# Mutating an antibody Fv against a DUF4224 domain-containing protein

Target, a DUF4224 domain-containing protein from Rhodobacterales: MQMTKTHNELQNLAMRERAMAVSEREWKHRLRGYGYAIKDTSEGRVLTSIRNNTELCPLPGLLA

Starting Fv, numbered sequentially along each chain: VH: EVQLQQSGPELVKPGASVKMSCKASGYTFTDDAINWVKQSHGKSLEWIGRIHPEKGKAFYNQKFKGKATLTVDKSSRTAHMELRSLTSADSALYFCVRYEYESGSIESYWGQGTTVTVSS VL: DILLTQSPAILSVSPGERVSFSCRASQSVGLNLHWYQQRTNGSPRLVIKYVDELDSGIPSRFSGSGSGTDFTLSINSVESEDIADYYCQQDGSEVITFGGGTKLEIK

Structure prediction before any mutation:
């Protein structure tokens, strides 16, 4: 059981799931299964926790 | 409105191959993968794999590698599954499934199933 | 592969009774645990998604709960139209897996 993940681990997970997804909608679905969502901010995309709506890490701007 | 129409029942001999189809309508075919599921004995469900329609790239459950081959024809919005080297263990109901991911949620759309019966 | 174990194999209850279906995963699936209903001669139909979210058109007597590896589908007052097989399914890994199913019968 993993209790805490680093920014690097979270970014790698998000990128891996994006590569397996056909679309952004599928990507968001896959991330929801981990308890995560994506928010768009003026500074770029961030991964957030659905449970408490907190920002977990920035996401690379090259994710499409 | 979304429909996955599968080809009709197949009665085949051991050792042969069979190719079944799943024709999609009511949505943009390249938006979502087509998944295939085997239902044995009217009960056990096993995911076979999925195929991404845009590039035709398939991902397989390791249990079905060498048994199943997934392809798509984008012009006819049809996915195909071929099963080779058939045995009685391959007799089952086979579904195609589209999972739709709207607003971070999921919906599923299932075909009616194709029955494959392998008999000598 | 993540093994999903459903219990019991058969639930036999009277109309109006509460019933619960169990699904246990061999490792965590997070929130990617869904429940399907399959009536005789029908295709599977999504009932509960993401552990506890009711799919559109599903009666409110259906509910889901659980987390990690232990999940429950409940019907708080069973009706005759609920006679079906019920399956849990996970898509929290690259390989999608289903439970072995639980048959609901009405006495």

All structures and outcomes here are computed predictions, with no experimental measurement behind them.

## H:Y101->W / H:S105->F / L:E53->L

The first candidate, with two larger side chains in CDR-H3 and an acid removed from CDR-L2, scores below the starting design. H: and L: mark the binder's heavy and light chains, and unprefixed residues belong to the target. Neither design docks convincingly, so contacts cannot explain the difference. The start remains the baseline.

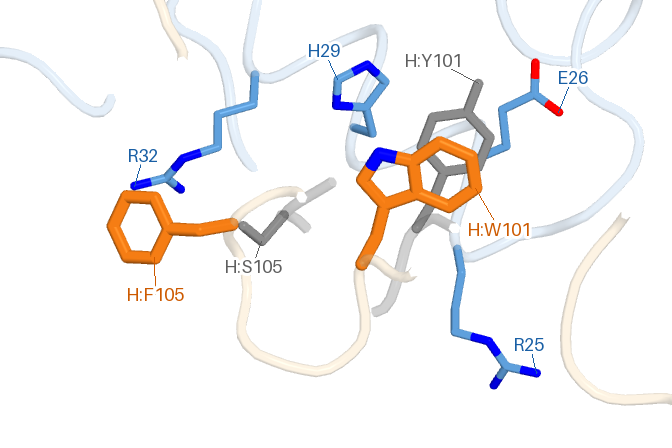
H:Y101->W / H:S105->F near R25, E26, H29 and R32, with old side chains in gray, new ones in orange and target residues in blue. In every panel, a dashed line is a polar contact in that particular model; the text goes by what most predictions agree on, which may be fewer bonds.

## L:G92->F

This CDR-L3 mutation is predicted to be advantageous and becomes the baseline. A well-defined pose now emerges, in which L:F92 lies against G33 and Y34 and makes a backbone hydrogen bond to R30. Because G33 has no side chain, it probably leaves a shallow surface that a flat ring can cover.

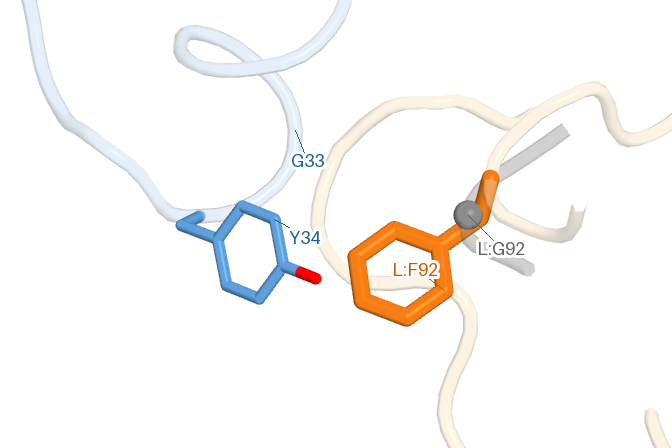
L:G92->F beside G33 and Y34.

## L:E53->D / L:D91->L

Shortening the CDR-L2 acid and making the CDR-L3 acid hydrophobic is expected to reduce affinity sharply. In the baseline, L:E53 forms a salt bridge with R32 and L:D91 hydrogen-bonds to H29. The candidate has no reliable pose. Aspartate may fall short of R32, and leucine's side chain cannot hydrogen-bond, so either mutation could be responsible.

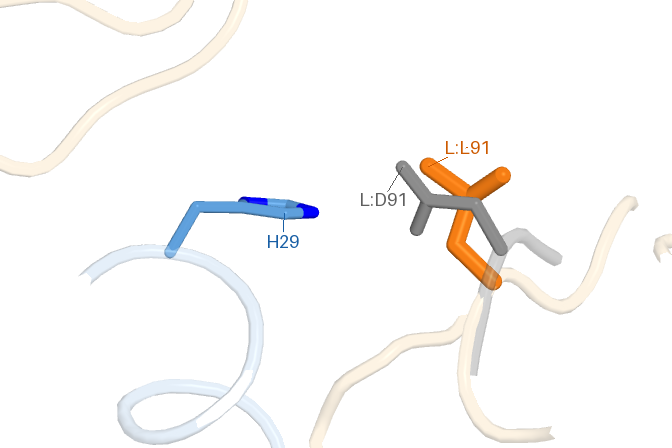
L:D91->L beside H29.

## H:Y101->K / H:I106->R / L:F92->W

With two positive charges in CDR-H3 and a larger ring in CDR-L3, this candidate scores far below the baseline. Previously H:Y101 rested on R25, E26 and H29, H:I106 grazed H29, and L:F92 covered G33 and Y34. Docking is now uncertain. The arginine-rich target helix may repel the new charges, or tryptophan may be too bulky.

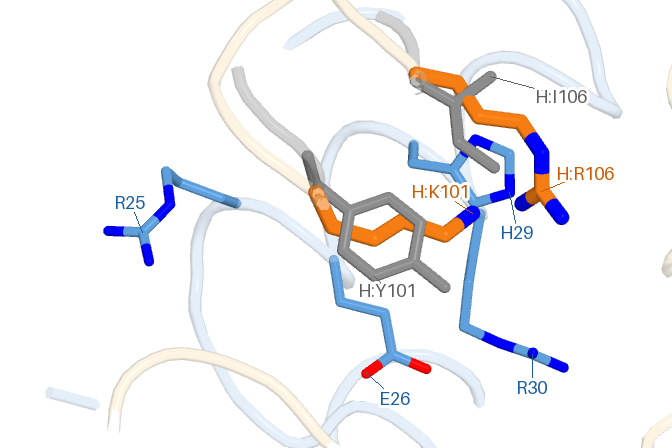
H:Y101->K / H:I106->R laid onto the earlier design's pose, with R25, E26, H29 and R30.

## H:D32->E / L:L31->Y / L:E53->R

These mutations in CDR-H1, CDR-L1 and CDR-L2 are together predicted to be damaging. In the baseline, H:D32 only brushes R25, while L:L31 sits against G33 and shares a backbone hydrogen bond with it. The candidate yields no dependable pose. Charge reversal is a plausible cause, since it replaces the salt-bridge partner of R32 with another arginine, but the other mutations may contribute.

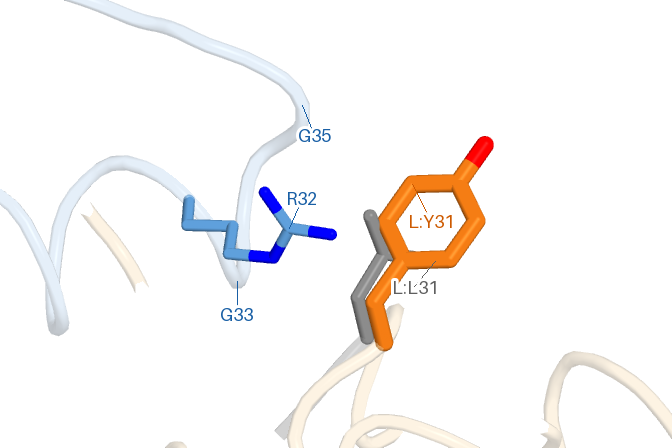
L:L31->Y near R32, G33 and G35.

## H:Y101->F / L:N32->F

Placing phenylalanines in CDR-H3 and CDR-L1 is expected to enhance affinity greatly, and the pair forms the new baseline. H:F101 keeps tyrosine's packing on R25, E26 and H29 without the hydroxyl. Where L:N32 met only G33, L:F32 spans R30, G33 and Y34, and L:D91 gains a backbone hydrogen bond to R30.

The gain comes despite H:R50 losing its salt bridge with E26 and its hydrogen bond to the M20 backbone, and H:G104 losing its backbone bond to R32. Broader packing may outweigh these losses, although the mutations' separate effects are unknown.

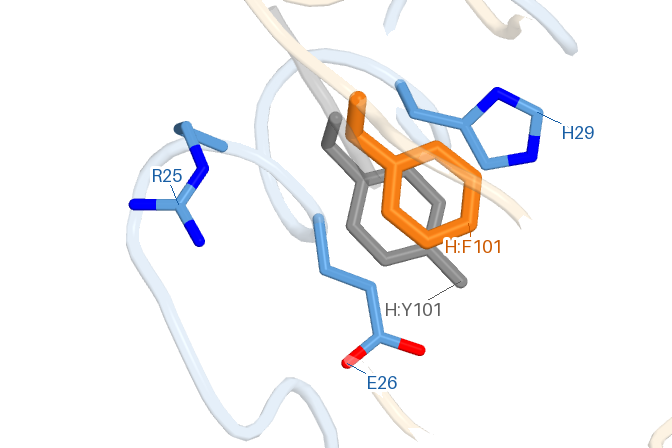
H:Y101->F with R25, E26 and H29.

## H:H52->D / L:F32->M

An acid in CDR-H2 combined with a flexible side chain in CDR-L1 scores below the baseline. H:D52 meets V22 as histidine did. L:M32 keeps R30 and G33 but trades Y34 for H29. The polar bonds of H:R50 and H:G104 return without rescuing the candidate, which suggests that ring packing on Y34 matters more. The new acid could also be unfavorable near E26.

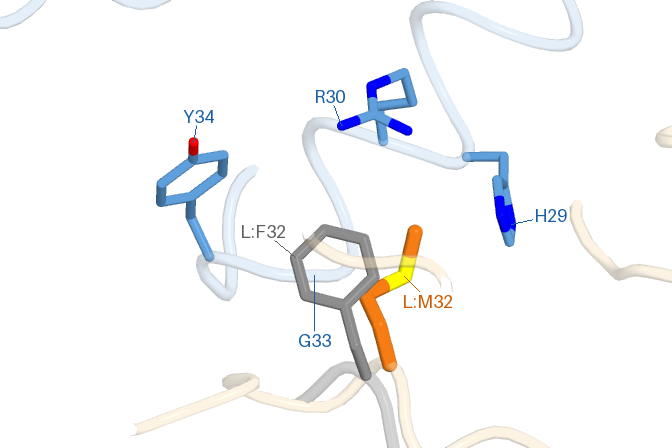
L:F32->M among H29, R30, G33 and Y34.

## H:D31->N / H:D32->N / L:F32->M

Neutralizing two CDR-H1 acids alongside the same methionine is predicted to be severely damaging. H:D32 has a salt bridge with R25 in the baseline, whereas H:N32 makes no lasting contact. Position H:31 shifts from a faint touch on R25 to one on V22, and L:M32 again misses Y34. The steeper drop than in the previous candidate hints that negative charge near R25 is valuable.

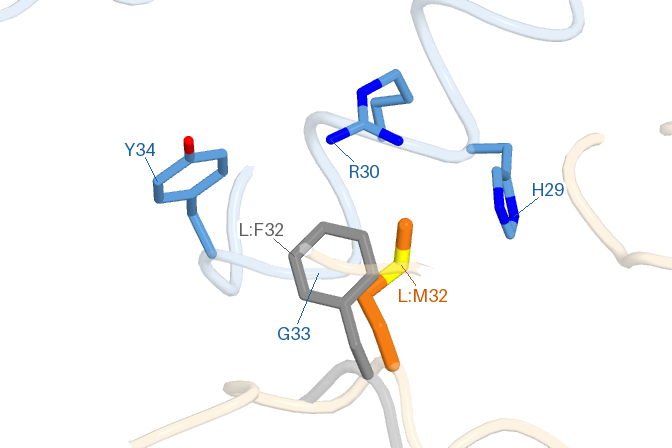
L:F32->M in this candidate, with H29, R30, G33 and Y34.

## H:E102->N / L:D91->I

Removing an acid from both CDR-H3 and CDR-L3 scores far below the baseline. H:E102 had only skimmed R25, but L:D91 hydrogen-bonded to H29 and, through its backbone, to R30. No clear pose survives. Both candidates with a hydrophobic residue at L:91 fare badly, consistent with a need for a polar partner for H29, though each carries another mutation.

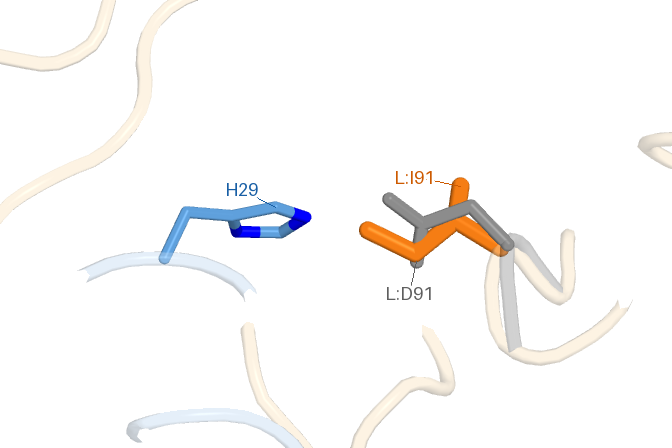
L:D91->I laid onto the earlier design's pose, beside H29.

## H:H52->Y / H:A58->T / L:G30->A

Two mutations in CDR-H2 and one in CDR-L1 are together predicted to be advantageous, and all three enter the baseline. H:H52 packed only against V22, while the longer tyrosine also lies on E26 and hydrogen-bonds to it. Position H:58 stays clear of the target, and L:30 still just grazes G33.

Elsewhere, H:D31 gains packing and a salt bridge with R25, and L:Y50 extends onto G33. The tyrosine at H:52 is the likeliest contributor, but this candidate does not isolate it.

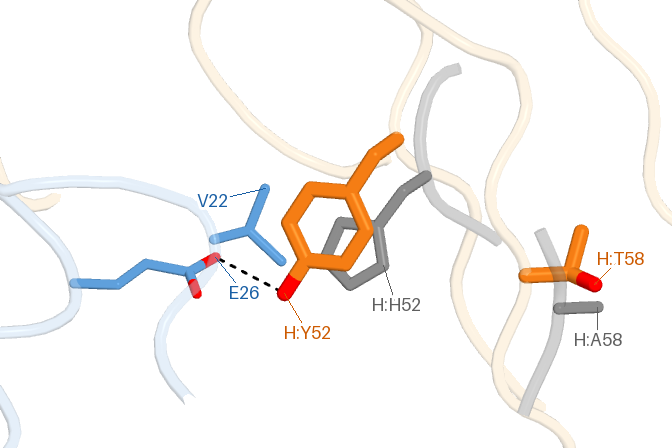
H:H52->Y / H:A58->T with V22 and E26.

## H:S105->T / L:L31->G / L:Y50->S

This combination across CDR-H3, CDR-L1 and CDR-L2 is expected to reduce affinity substantially. H:T105 only brushes R32, where serine packed against it. L:G31 keeps the backbone bond with G33 but loses leucine's packing. L:S50 gives up tyrosine's hydrogen bond to H29 and its cover over H29, R32 and G33, and H:Y52 no longer packs on E26. The smaller side chains probably leave too much of the interface unfilled.

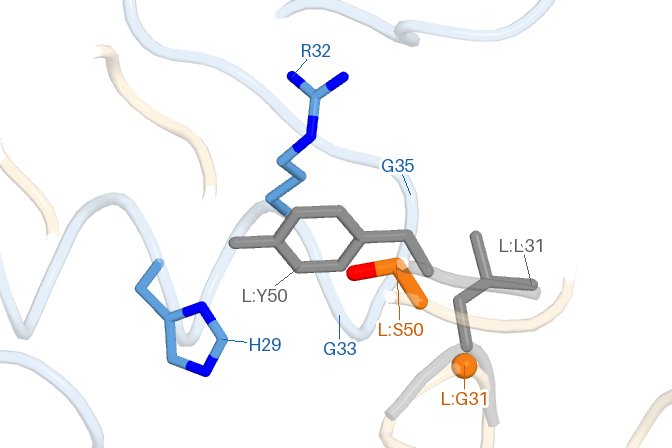
L:L31->G / L:Y50->S near H29, R32, G33 and G35.

## H:K57->E

This charge reversal in CDR-H2 is predicted to be tolerated, scoring about level with the baseline, and is not carried forward. Lysine had no stable target contact, and glutamate scarcely reaches V22. Charge seems to matter little at this peripheral position.

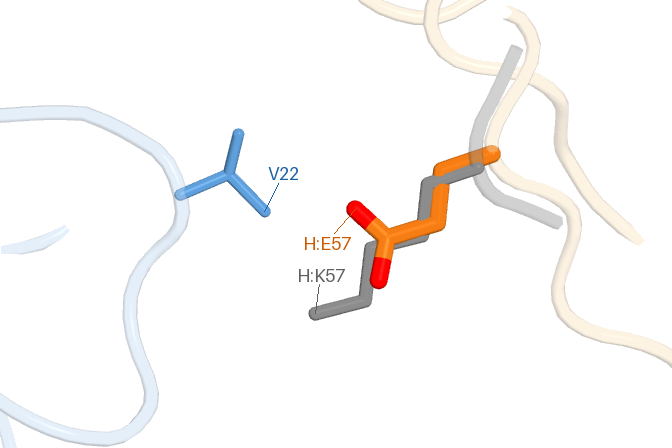
H:K57->E near V22.

## L:Y50->R

Arginine at this CDR-L2 position scores far below the baseline. It still hydrogen-bonds to H29 and lies against R32, but it loses the ring's packing on H29 and G33 and brings positive charge close to R32. H:D31 also loses its packing and salt bridge with R25. The hydrogen bond alone appears insufficient, with repulsion and poorer cover both likely costs.

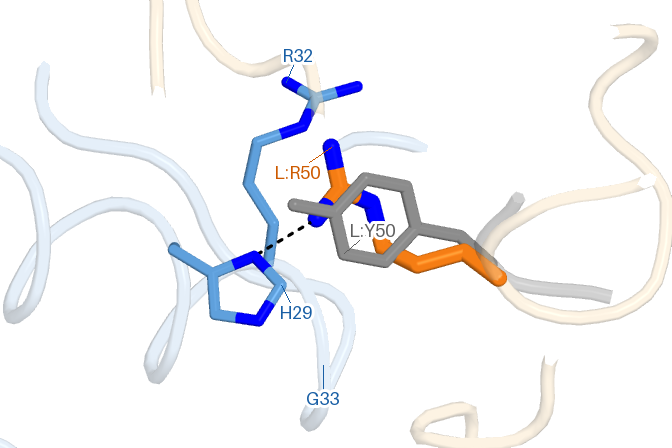
L:Y50->R with H29, R32 and G33.

## L:F32->I

Isoleucine in CDR-L1 is predicted to be highly damaging. Phenylalanine covered R30, G33 and Y34, and without it the Fv has no convincing placement. Isoleucine is also hydrophobic, so its shorter, branched shape is the probable problem.

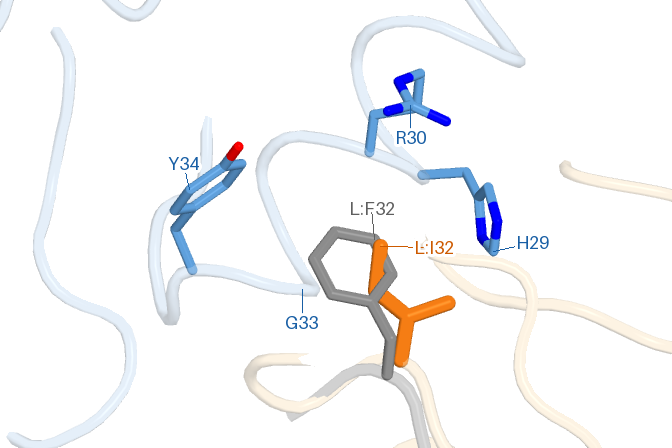
L:F32->I among H29, R30, G33 and Y34.

## L:F32->W

Tryptophan at the same position is expected to reduce affinity steeply. The pose again becomes uncertain, so aromatic character alone does not preserve the packing on R30, G33 and Y34. The double ring may be too large. Together with the methionine and isoleucine candidates, this suggests a site closely matched to phenylalanine.

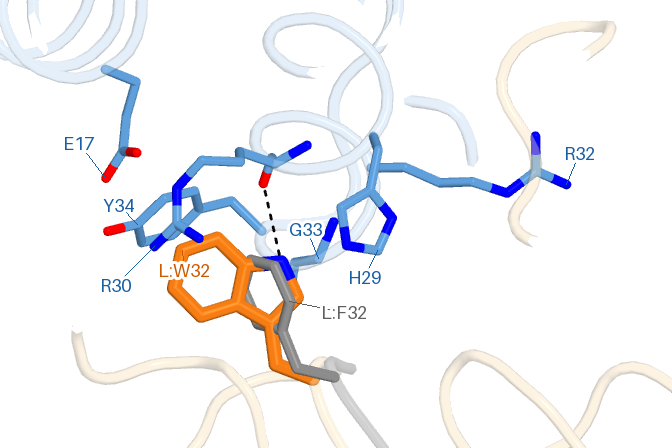
L:F32->W with E17, H29, R30, R32, G33 and Y34.

## H:Y52->S

Serine in CDR-H2 scores below the baseline. It makes only slight contact with V22 and loses both the packing and the hydrogen bond with E26. This single mutation supports a contribution from tyrosine, whose ring presumably supplies surface as well as the reach its hydroxyl needs.

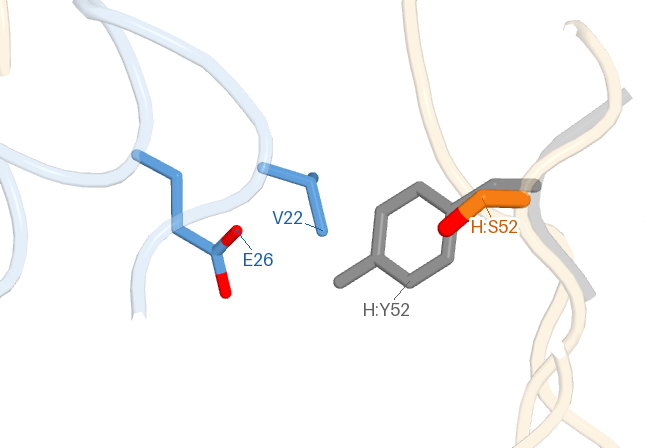
H:Y52->S with V22 and E26.

## The final design and what the target favors

The best design carries H:H52->Y / H:A58->T / H:Y101->F / L:G30->A / L:N32->F / L:G92->F. It scores far above the start and has a confidently predicted interface.

Final Fv: VH: EVQLQQSGPELVKPGASVKMSCKASGYTFTDDAINWVKQSHGKSLEWIGRIYPEKGKTFYNQKFKGKATLTVDKSSRTAHMELRSLTSADSALYFCVRYEFESGSIESYWGQGTTVTVSS VL: DILLTQSPAILSVSPGERVSFSCRASQSVALFLHWYQQRTNGSPRLVIKYVDELDSGIPSRFSGSGSGTDFTLSINSVESEDIADYYCQQDFSEVITFGGGTKLEIK

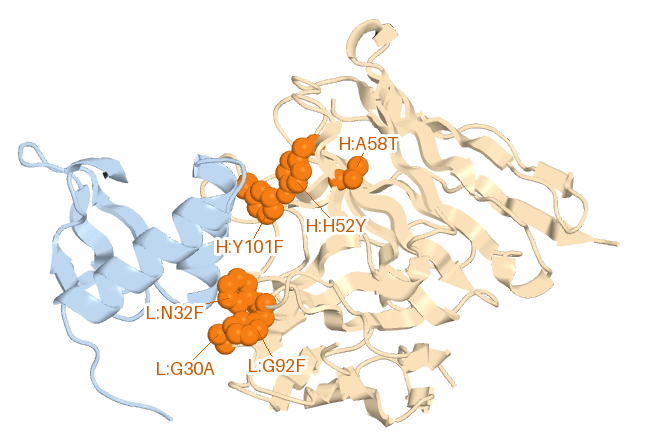
The whole final complex, with the target in pale blue, the binder in pale orange and side chains that differ from the start as orange spheres.

The predictions favor aromatic cover along the target helix from R25 to Y34. L:F32 covers R30, G33 and Y34, L:F92 adds packing on Y34, and H:F101 lies across R25, E26 and H29. Tyrosine suits sites that also offer a hydrogen bond: L:Y50 at H29 and H:Y52 at E26. L:L31 on G33, H:S105 on R32 and H:I106 on H29 complete the packing.

Around these rings, the predictions favor acids facing the target's basic and polar groups: H:D31 at R25, L:E53 at R32 and L:D91 at H29. Backbone hydrogen bonds link H:D31 to R25, L:L31 to G33, and both L:D91 and L:F92 to R30.

They disfavor positive charge beside R32, smaller or bulkier replacements for L:F32, and serine in place of H:Y52. On the weaker evidence of combined mutations, they also argue against shrinking L:Y50, neutralizing the CDR-H1 acids, making L:91 hydrophobic or adding positive charge to CDR-H3.